Antibody side chains at the interface with a DUF559 protein

The target is a DUF559 domain-containing protein from Hyphomicrobiales: MERFKARARSLRASQTNAEAKLWQALRNRRLARWKFRRQHPIDRYVVDFVTLDGKLTVEVDGATHSTSSELKRDEARTKVLEACGFLVVRVTNTDVYENLEGVLETIETSLRFE

The starting antibody Fv, numbered sequentially along each chain: VH: QVQLQESGPGLVKPSETLSLTCTVSGFSVSRGQSHWVRQAPGKGLEWLGVIIGARSTGYNTPFTSRLTISVDTSKNQFSLKLSSVTAADTAVYYCARFELPATWHWGQGTLVTVSS VL: EIVLTQSPDFQSVTPKEKVTITCRASQSVGSSLHWYQQKPDQSPKLLIKHASTLESGIPSRFSGSGSGTDFTLTINSLEAEDAATYYCQQLYSSSITFGQGTKLEIK

Predicted starting complex, target first:
Amino acid sequence: MERFKARARSLRASQTNAEAKLWQALRNRRLARWKFRRQHPIDRYVVDFVTLDGKLTVEVDGATHSTSSELKRDEARTKVLEACGFLVVRVTNTDVYENLEGVLETIETSLRFE
Amino acid sequence: QVQLQESGPGLVKPSETLSLTCTVSGFSVSRGQSHWVRQAPGKGLEWLGVIIGARSTGYNTPFTSRLTISVDTSKNQFSLKLSSVTAADTAVYYCARFELPATWHWGQGTLVTVSS
Amino acid sequence: EIVLTQSPDFQSVTPKEKVTITCRASQSVGSSLHWYQQKPDQSPKLLIKHASTLESGIPSRFSGSGSGTDFTLTINSLEAEDAATYYCQQLYSSSITFGQGTKLEIK
Repeated sequence: MERFKARARSLRASQTNAEAKLWQALRNRRLARWKFRRQHPIDRYVVDFVTLDGKLTVEVDGATHSTSSELKRDEARTKVLEACGFLVVRVTNTDVYENLEGVLETIETSLRFE
Repeated sequence: QVQLQESGPGLVKPSETLSLTCTVSGFSVSRGQSHWVRQAPGKGLEWLGVIIGARSTGYNTPFTSRLTISVDTSKNQFSLKLSSVTAADTAVYYCARFELPATWHWGQGTLVTVSS
Repeated sequence: EIVLTQSPDFQSVTPKEKVTITCRASQSVGSSLHWYQQKPDQSPKLLIKHASTLESGIPSRFSGSGSGTDFTLTINSLEAEDAATYYCQQLYSSSITFGQGTKLEIK
């Protein structure tokens, strides 16, 4: 039980660090002057990041999104967010750590075409 | 590895609708950005538009009235429809995808000729 | 619309020479400029992304520089297989545009 709780804390801390790294690049209108908010409620969900004016959410997925039940929950979440009028961009912790420039370009170009 | 293949008729009559499909393998079509680009014979590259995810579209201004880009997630395909074609629409049509980690992938292109 | 103007339109070059191609944007695109190579009857191939970042698998003789409105693609020590048409592309605006192309031929 203690090993499982310690492992869960380590995995959550790694995801939180990736979110913090991405937030530093999004905050204060740093990405093309878009206003991003973090941990923002939309319908029944709390999204990692959103720009309301751009109608775009960014979800930072942890390495644990591999089971079929996790994939089904992700699909249902995405459908609800899309029904609310939001585009959903999903990135991994690894993308944020190893290719932040690519993550930011994906977000920015998705906003510019709308 | 992402692979893209254009398909559709190579000959379309003037005033009709040009319809092409891009089949995507190695990545879900509902993620990332799906683009169409064309190249008239002997000419440069011309961006037509994009669909982001499954629903958000952006079209190059000259094409906004004639162009529709759509996604079929069940077949992992995205499609182009260009209405009211003329000989000026004769070109090689490429599908292209912009995907994480910020890499472009291009199909091989398919020639569409608009002729009576 | 952001217009990209390349120079030269055409250049006949000798192997081993240094080749420079320029791309000028009608307004600033920051670093959101990419370079492509296209050989006859082939799809475009990404060479340089974000003005200066070499794409994986591209030979180190290719390099890019610039920001804002003025950008340069350089081929150090040209090889025969580099005969192709080269395009710049901007991703800054809501409408992607390409330069008109620069065709390189081998003497």

Every structure and every verdict on binding here comes from prediction, and none from measurement.

1. The heavy L100→V change seems to help, improving predicted binding over the start. Leucine at this CDR-H3 position rests against target V91 and T106. Valine keeps those contacts and also meets target D95, while light L91 gains contact with target E105. A shorter, branched side chain may let the loop settle closer to the surface. This variant becomes the working design.

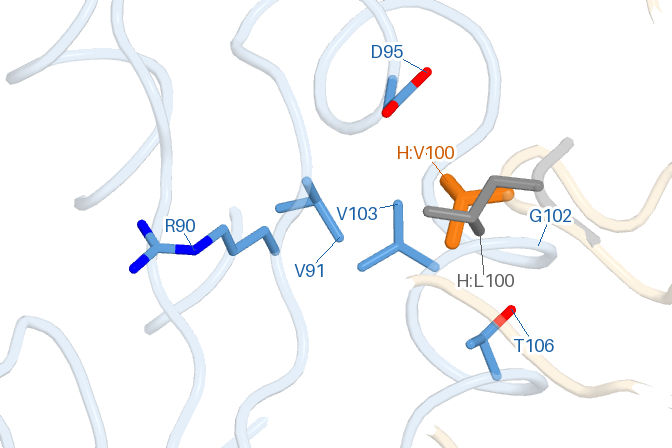
Heavy L100→V, with the old side chain in gray, the new one in orange and target residues, including V91, D95 and T106, in blue. Here and below, any dashes link polar atoms that lie close in one sampled model; a bond that most other predictions lack is treated as absent in the text.

2. In the heavy A102→L variant, predicted binding is far weaker than in the working design. The CDR-H3 alanine lies against target G102, where the lack of a side chain allows a close approach to the helix. With leucine, the antibody cannot be placed reliably on the target. The likely reason is that this spot has room for little more than a methyl group, and alanine stays.

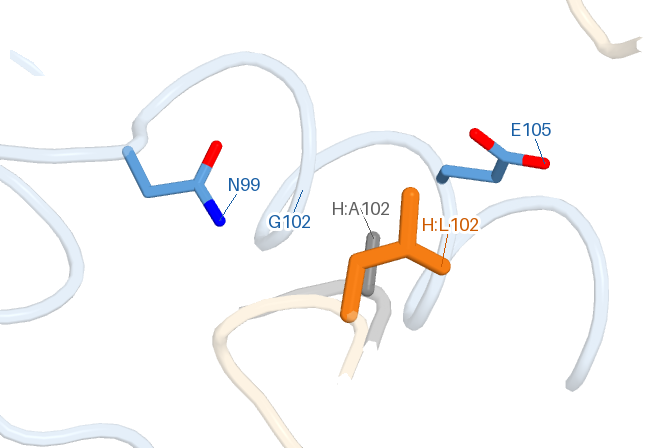
Heavy A102→L beside target N99, G102 and E105.

3. Heavy V100→H: a worse binder, by prediction. Valine fits against target V91, D95 and T106, whereas histidine leaves the complex too uncertain for its contacts to be read. Since valine also outranks leucine here, the site probably prefers a compact nonpolar group to a larger, more polar ring. Valine is retained.

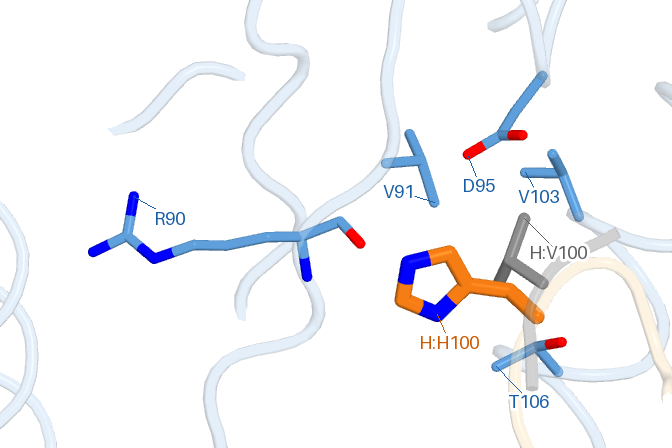
Heavy V100→H among target V91, D95, V103 and T106.

4. Light S94→N has essentially no effect on modelled binding. Serine in CDR-L3 touches target F113, and asparagine leans on target R112 instead. Elsewhere, heavy R31 comes near the like charge of target R90. Exchanging one neighbor for another may be a roughly even trade for a small polar residue. The working design keeps serine.

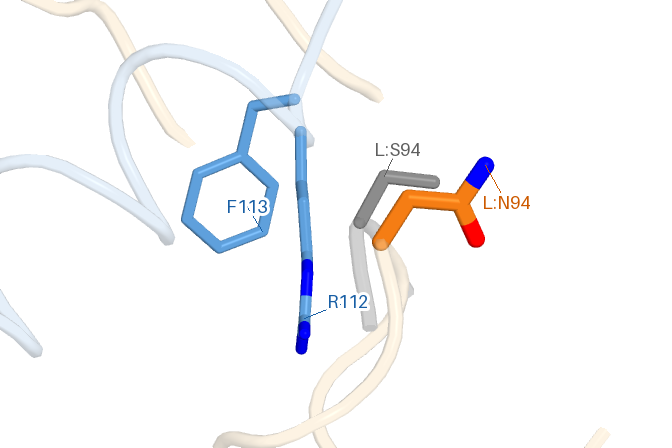
Light S94→N next to target R112 and F113.

5. For the heavy F98→L + light Y92→F variant, the predicted result is a large gain in binding over the working design. In CDR-H3, phenylalanine presses on target E105 and T106, while its replacement only grazes target T109. In CDR-L3, light residue 92 stops packing against target R112 but keeps its backbone hydrogen bond there, which needs no tyrosine hydroxyl. Further off, heavy R31 gains a salt bridge to target E75, heavy Q33 packs against target T109, and the light S93 backbone bonds to target R112, although light I96 leaves target F113. Removing bulk may let the whole interface seat better, but neither change can be credited alone. Both are carried forward.

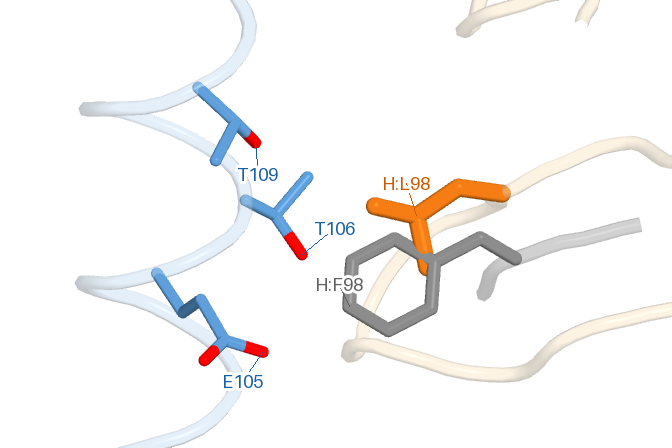
Heavy F98→L with target E105, T106 and T109.

6. The light S32→Y change seems to hurt predicted binding badly. The CDR-L1 serine makes a hydrogen bond to target E105. Tyrosine lies across target E105 and E108 and bonds to the latter, while heavy Q33 loses its packing against target T109. The ring may carry the hydroxyl too far to serve the original partner and disturb the fit nearby. Touching more of the target is no guarantee of improvement, and serine stays.

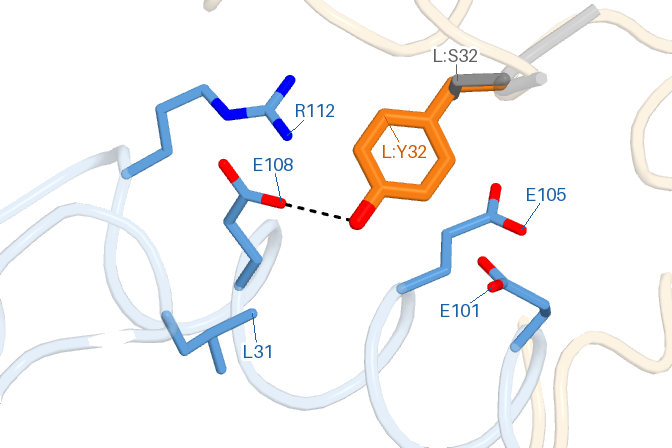
Light S32→Y near target E101, E105, E108 and R112.

7. In the heavy R55→K variant, the hold on the target is expected to be far weaker than in the working design. This CDR-H2 arginine rests on target K55 and makes hydrogen bonds to the backbone of target G54, K55 and G85. Lysine finds no lasting partner. Heavy R31 also loses its salt bridges to target E75 and E82, and heavy Q33 its packing on target T109. New contacts from heavy I52 to target L87 and from heavy V100 to target D95 do not compensate. Because the charge is unchanged, the loss points to arginine's broad guanidinium group, which can reach several backbone carbonyls at once. Arginine is kept.

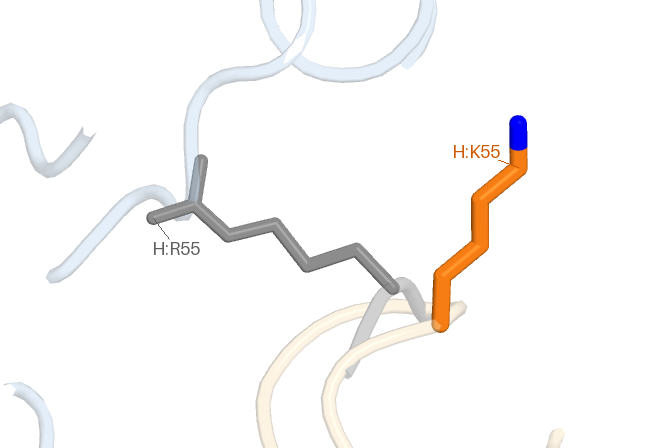
Heavy R55→K, with the old binder laid onto the new pose and no target residue close enough to draw.

8. Heavy I52→V: a better predicted binder. Isoleucine in CDR-H2 contacts target S110 and F113, and valine, one carbon smaller, keeps only the former. Its neighbors gain, however, as heavy R55 settles against target L87 and heavy S56 against target F113. Light S94 loses contact with target R112. Trimming this side chain plausibly lets the rest of its loop lie closer, and the change joins the working design.

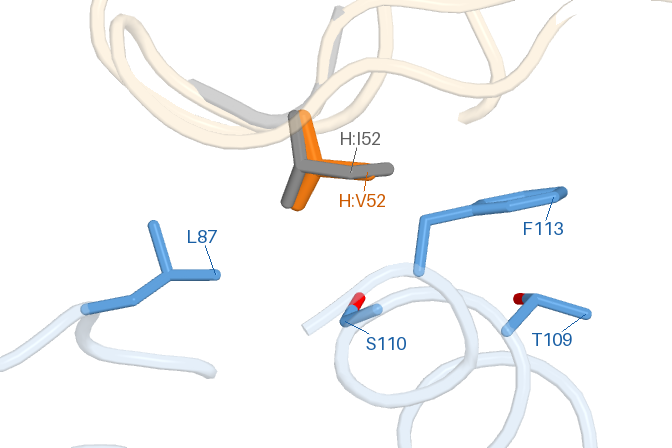
Heavy I52→V with target L87, T109, S110 and F113.

9. Heavy R31→Q is unfavorable for computed binding. Arginine in CDR-H1 forms salt bridges with target E75 and E82. Glutamine lies against target T78, E82, L87 and V88, with hydrogen bonds to target E82 and the target V88 backbone. Heavy S30 also bonds to target E82. These neutral contacts apparently cannot replace charge pairing with the acidic face of a helix, and the change is set aside.

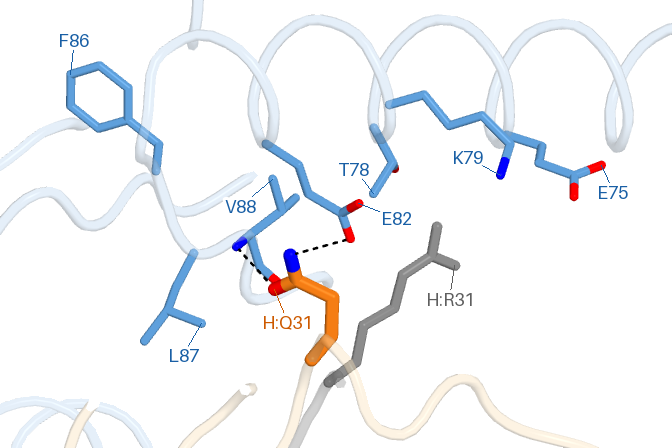
Heavy R31→Q amid target E75, T78, E82, L87 and V88.

10. For the heavy R31→K variant, the result is a large loss of predicted binding relative to the working design. The salt bridges to target E75 and E82 give way to faint contact with target T78 and E82, and heavy S56 no longer packs against target F113. Positive charge alone is therefore not enough. Arginine's reach and forked tip probably let it span the glutamates as neither lysine nor glutamine does, and it remains in place.

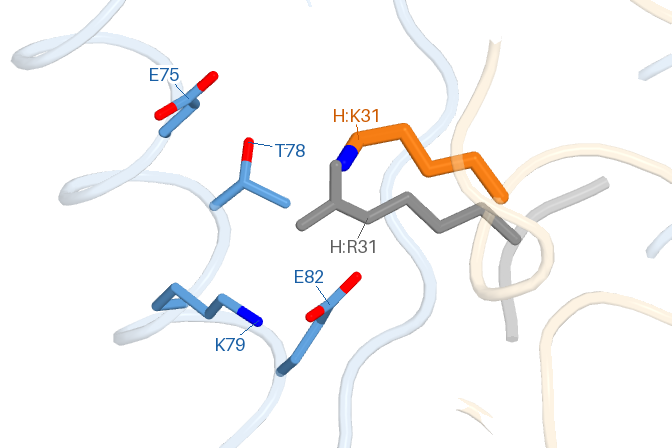
Heavy R31→K facing target E75, T78, K79 and E82.

11. The heavy A102→E change appears to do severe harm to modelled binding. Alanine sits against target G102 while its backbone bonds to target T106. Glutamate yields no trustworthy arrangement of the complex. Repulsion from target E105 could contribute, but uncharged leucine also fares very poorly here, so size is the simpler explanation. Alanine is kept.

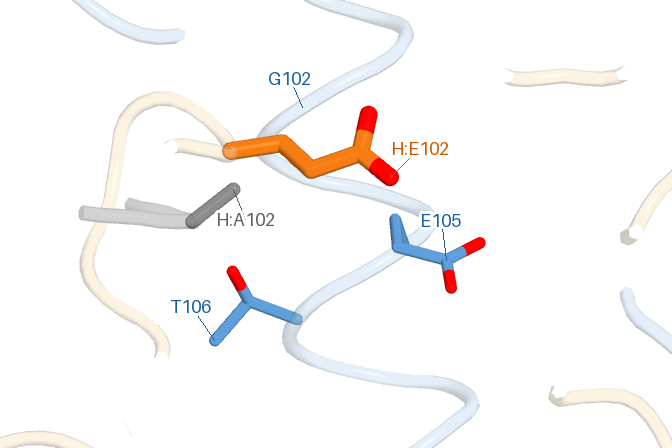
Heavy A102→E beside target G102, E105 and T106.

12. In the heavy R31→K + light L91→E variant, computed binding is far weaker than in the working design. Beforehand, heavy R31 pairs with target E75 and E82, and light L91 in CDR-L3 touches target E105 while its backbone bonds to target R112. Afterward, the antibody's placement is too doubtful to assign contacts. A glutamate beside target E105 might be repelled, but the lysine change is already very damaging alone, so the glutamate's share is unknown. Neither is adopted.

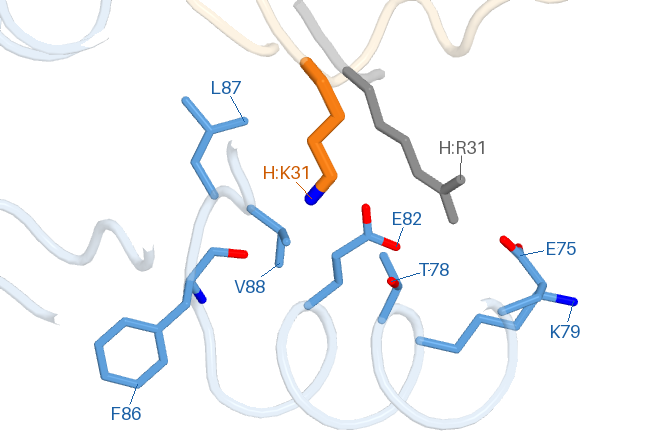
Heavy R31→K, with the variant laid onto the earlier design's pose, near target E75, T78, E82 and L87.

13. Light L91→R: about the same predicted binding. Arginine preserves leucine's packing against target E105 and the backbone bond to target R112, and adds a salt bridge to that glutamate. Heavy R31 gains packing with target E82, and heavy L98 with target T106. The cost of stripping water from the charged groups may cancel the benefit of pairing them. The working design keeps leucine.

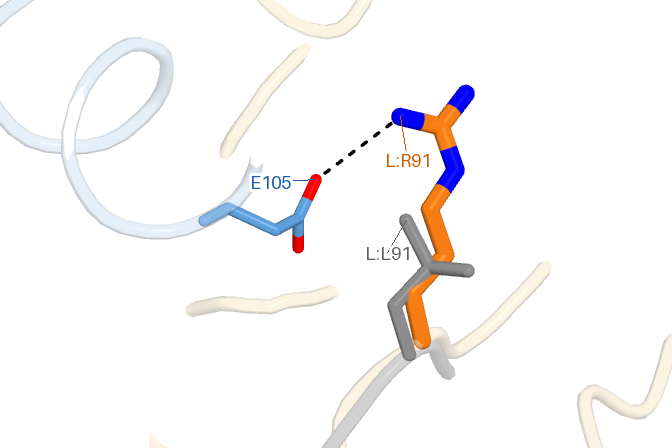
Light L91→R alongside target E105.

14. Heavy T57→Y is predicted to be unfavorable for binding. The CDR-H2 threonine only brushes target F113, and tyrosine makes similarly slight contact with target F113 and E114. Nearby, heavy R55 loses its packing against target L87 and its salt bridge to target E114, though heavy R31 gains packing with target T78 and E82. The ring may unsettle an important neighbor while offering little itself. Threonine stays.

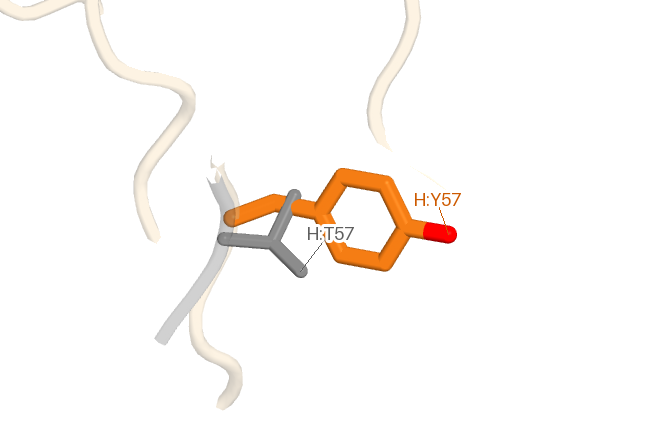
Heavy T57→Y, with no target residue near enough to be shown.

15. For the light S31→G variant, modelled binding is roughly on a par with the working design. The CDR-L1 serine makes a hydrogen bond to target E101, whereas glycine has no consistent contact. That bond seems to contribute little, perhaps because water can replace it. The change is not carried forward.

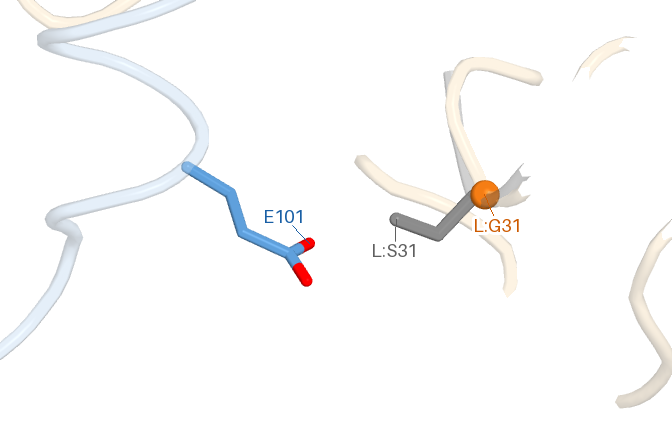
Light S31→G next to target E101.

The best design overall is variant 8, which carries heavy I52→V + heavy F98→L + heavy L100→V + light Y92→F. It is predicted to bind far better than the start, and its interface is modelled with confidence.

Its sequence is: VH: QVQLQESGPGLVKPSETLSLTCTVSGFSVSRGQSHWVRQAPGKGLEWLGVIVGARSTGYNTPFTSRLTISVDTSKNQFSLKLSSVTAADTAVYYCARLEVPATWHWGQGTLVTVSS VL: EIVLTQSPDFQSVTPKEKVTITCRASQSVGSSLHWYQQKPDQSPKLLIKHASTLESGIPSRFSGSGSGTDFTLTINSLEAEDAATYYCQQLFSSSITFGQGTKLEIK

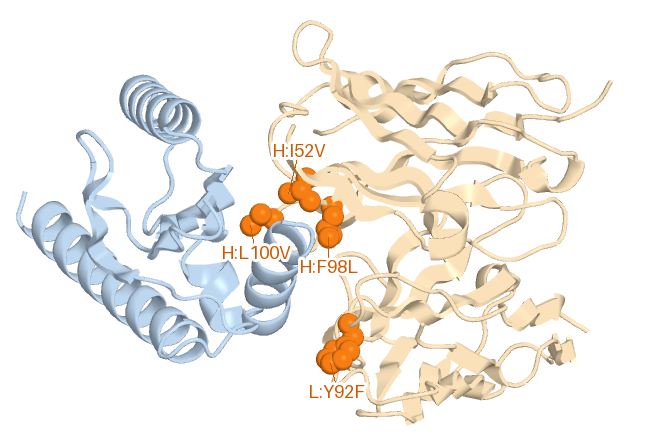
The whole final complex, with the target in pale blue, the binder in pale orange and the side chains that differ from the start as orange spheres.

Against this target, the predictions favor arginine at heavy 31, to pair with target E75 and E82, and at heavy 55, to engage target E114 and the backbone of target G54 and K55. They also favor compact nonpolar side chains: valine at heavy 52 against target S110, valine at heavy 100 against target V89, V91 and T106, and alanine at heavy 102 against target G102. Heavy L98 and light F92 are supported as a pair.

On the light chain, the favored arrangement has a small hydrogen-bonding residue at 32, joining light H34 and H50 around target E105, while the backbone of light 91 to 93 holds target R112. Light 31, 91 and 94 show some tolerance, accepting glycine, arginine and asparagine respectively. The predictions argue against lysine in place of either key arginine, glutamine at heavy 31, and added bulk at heavy 57, 100 or 102 or at light 32.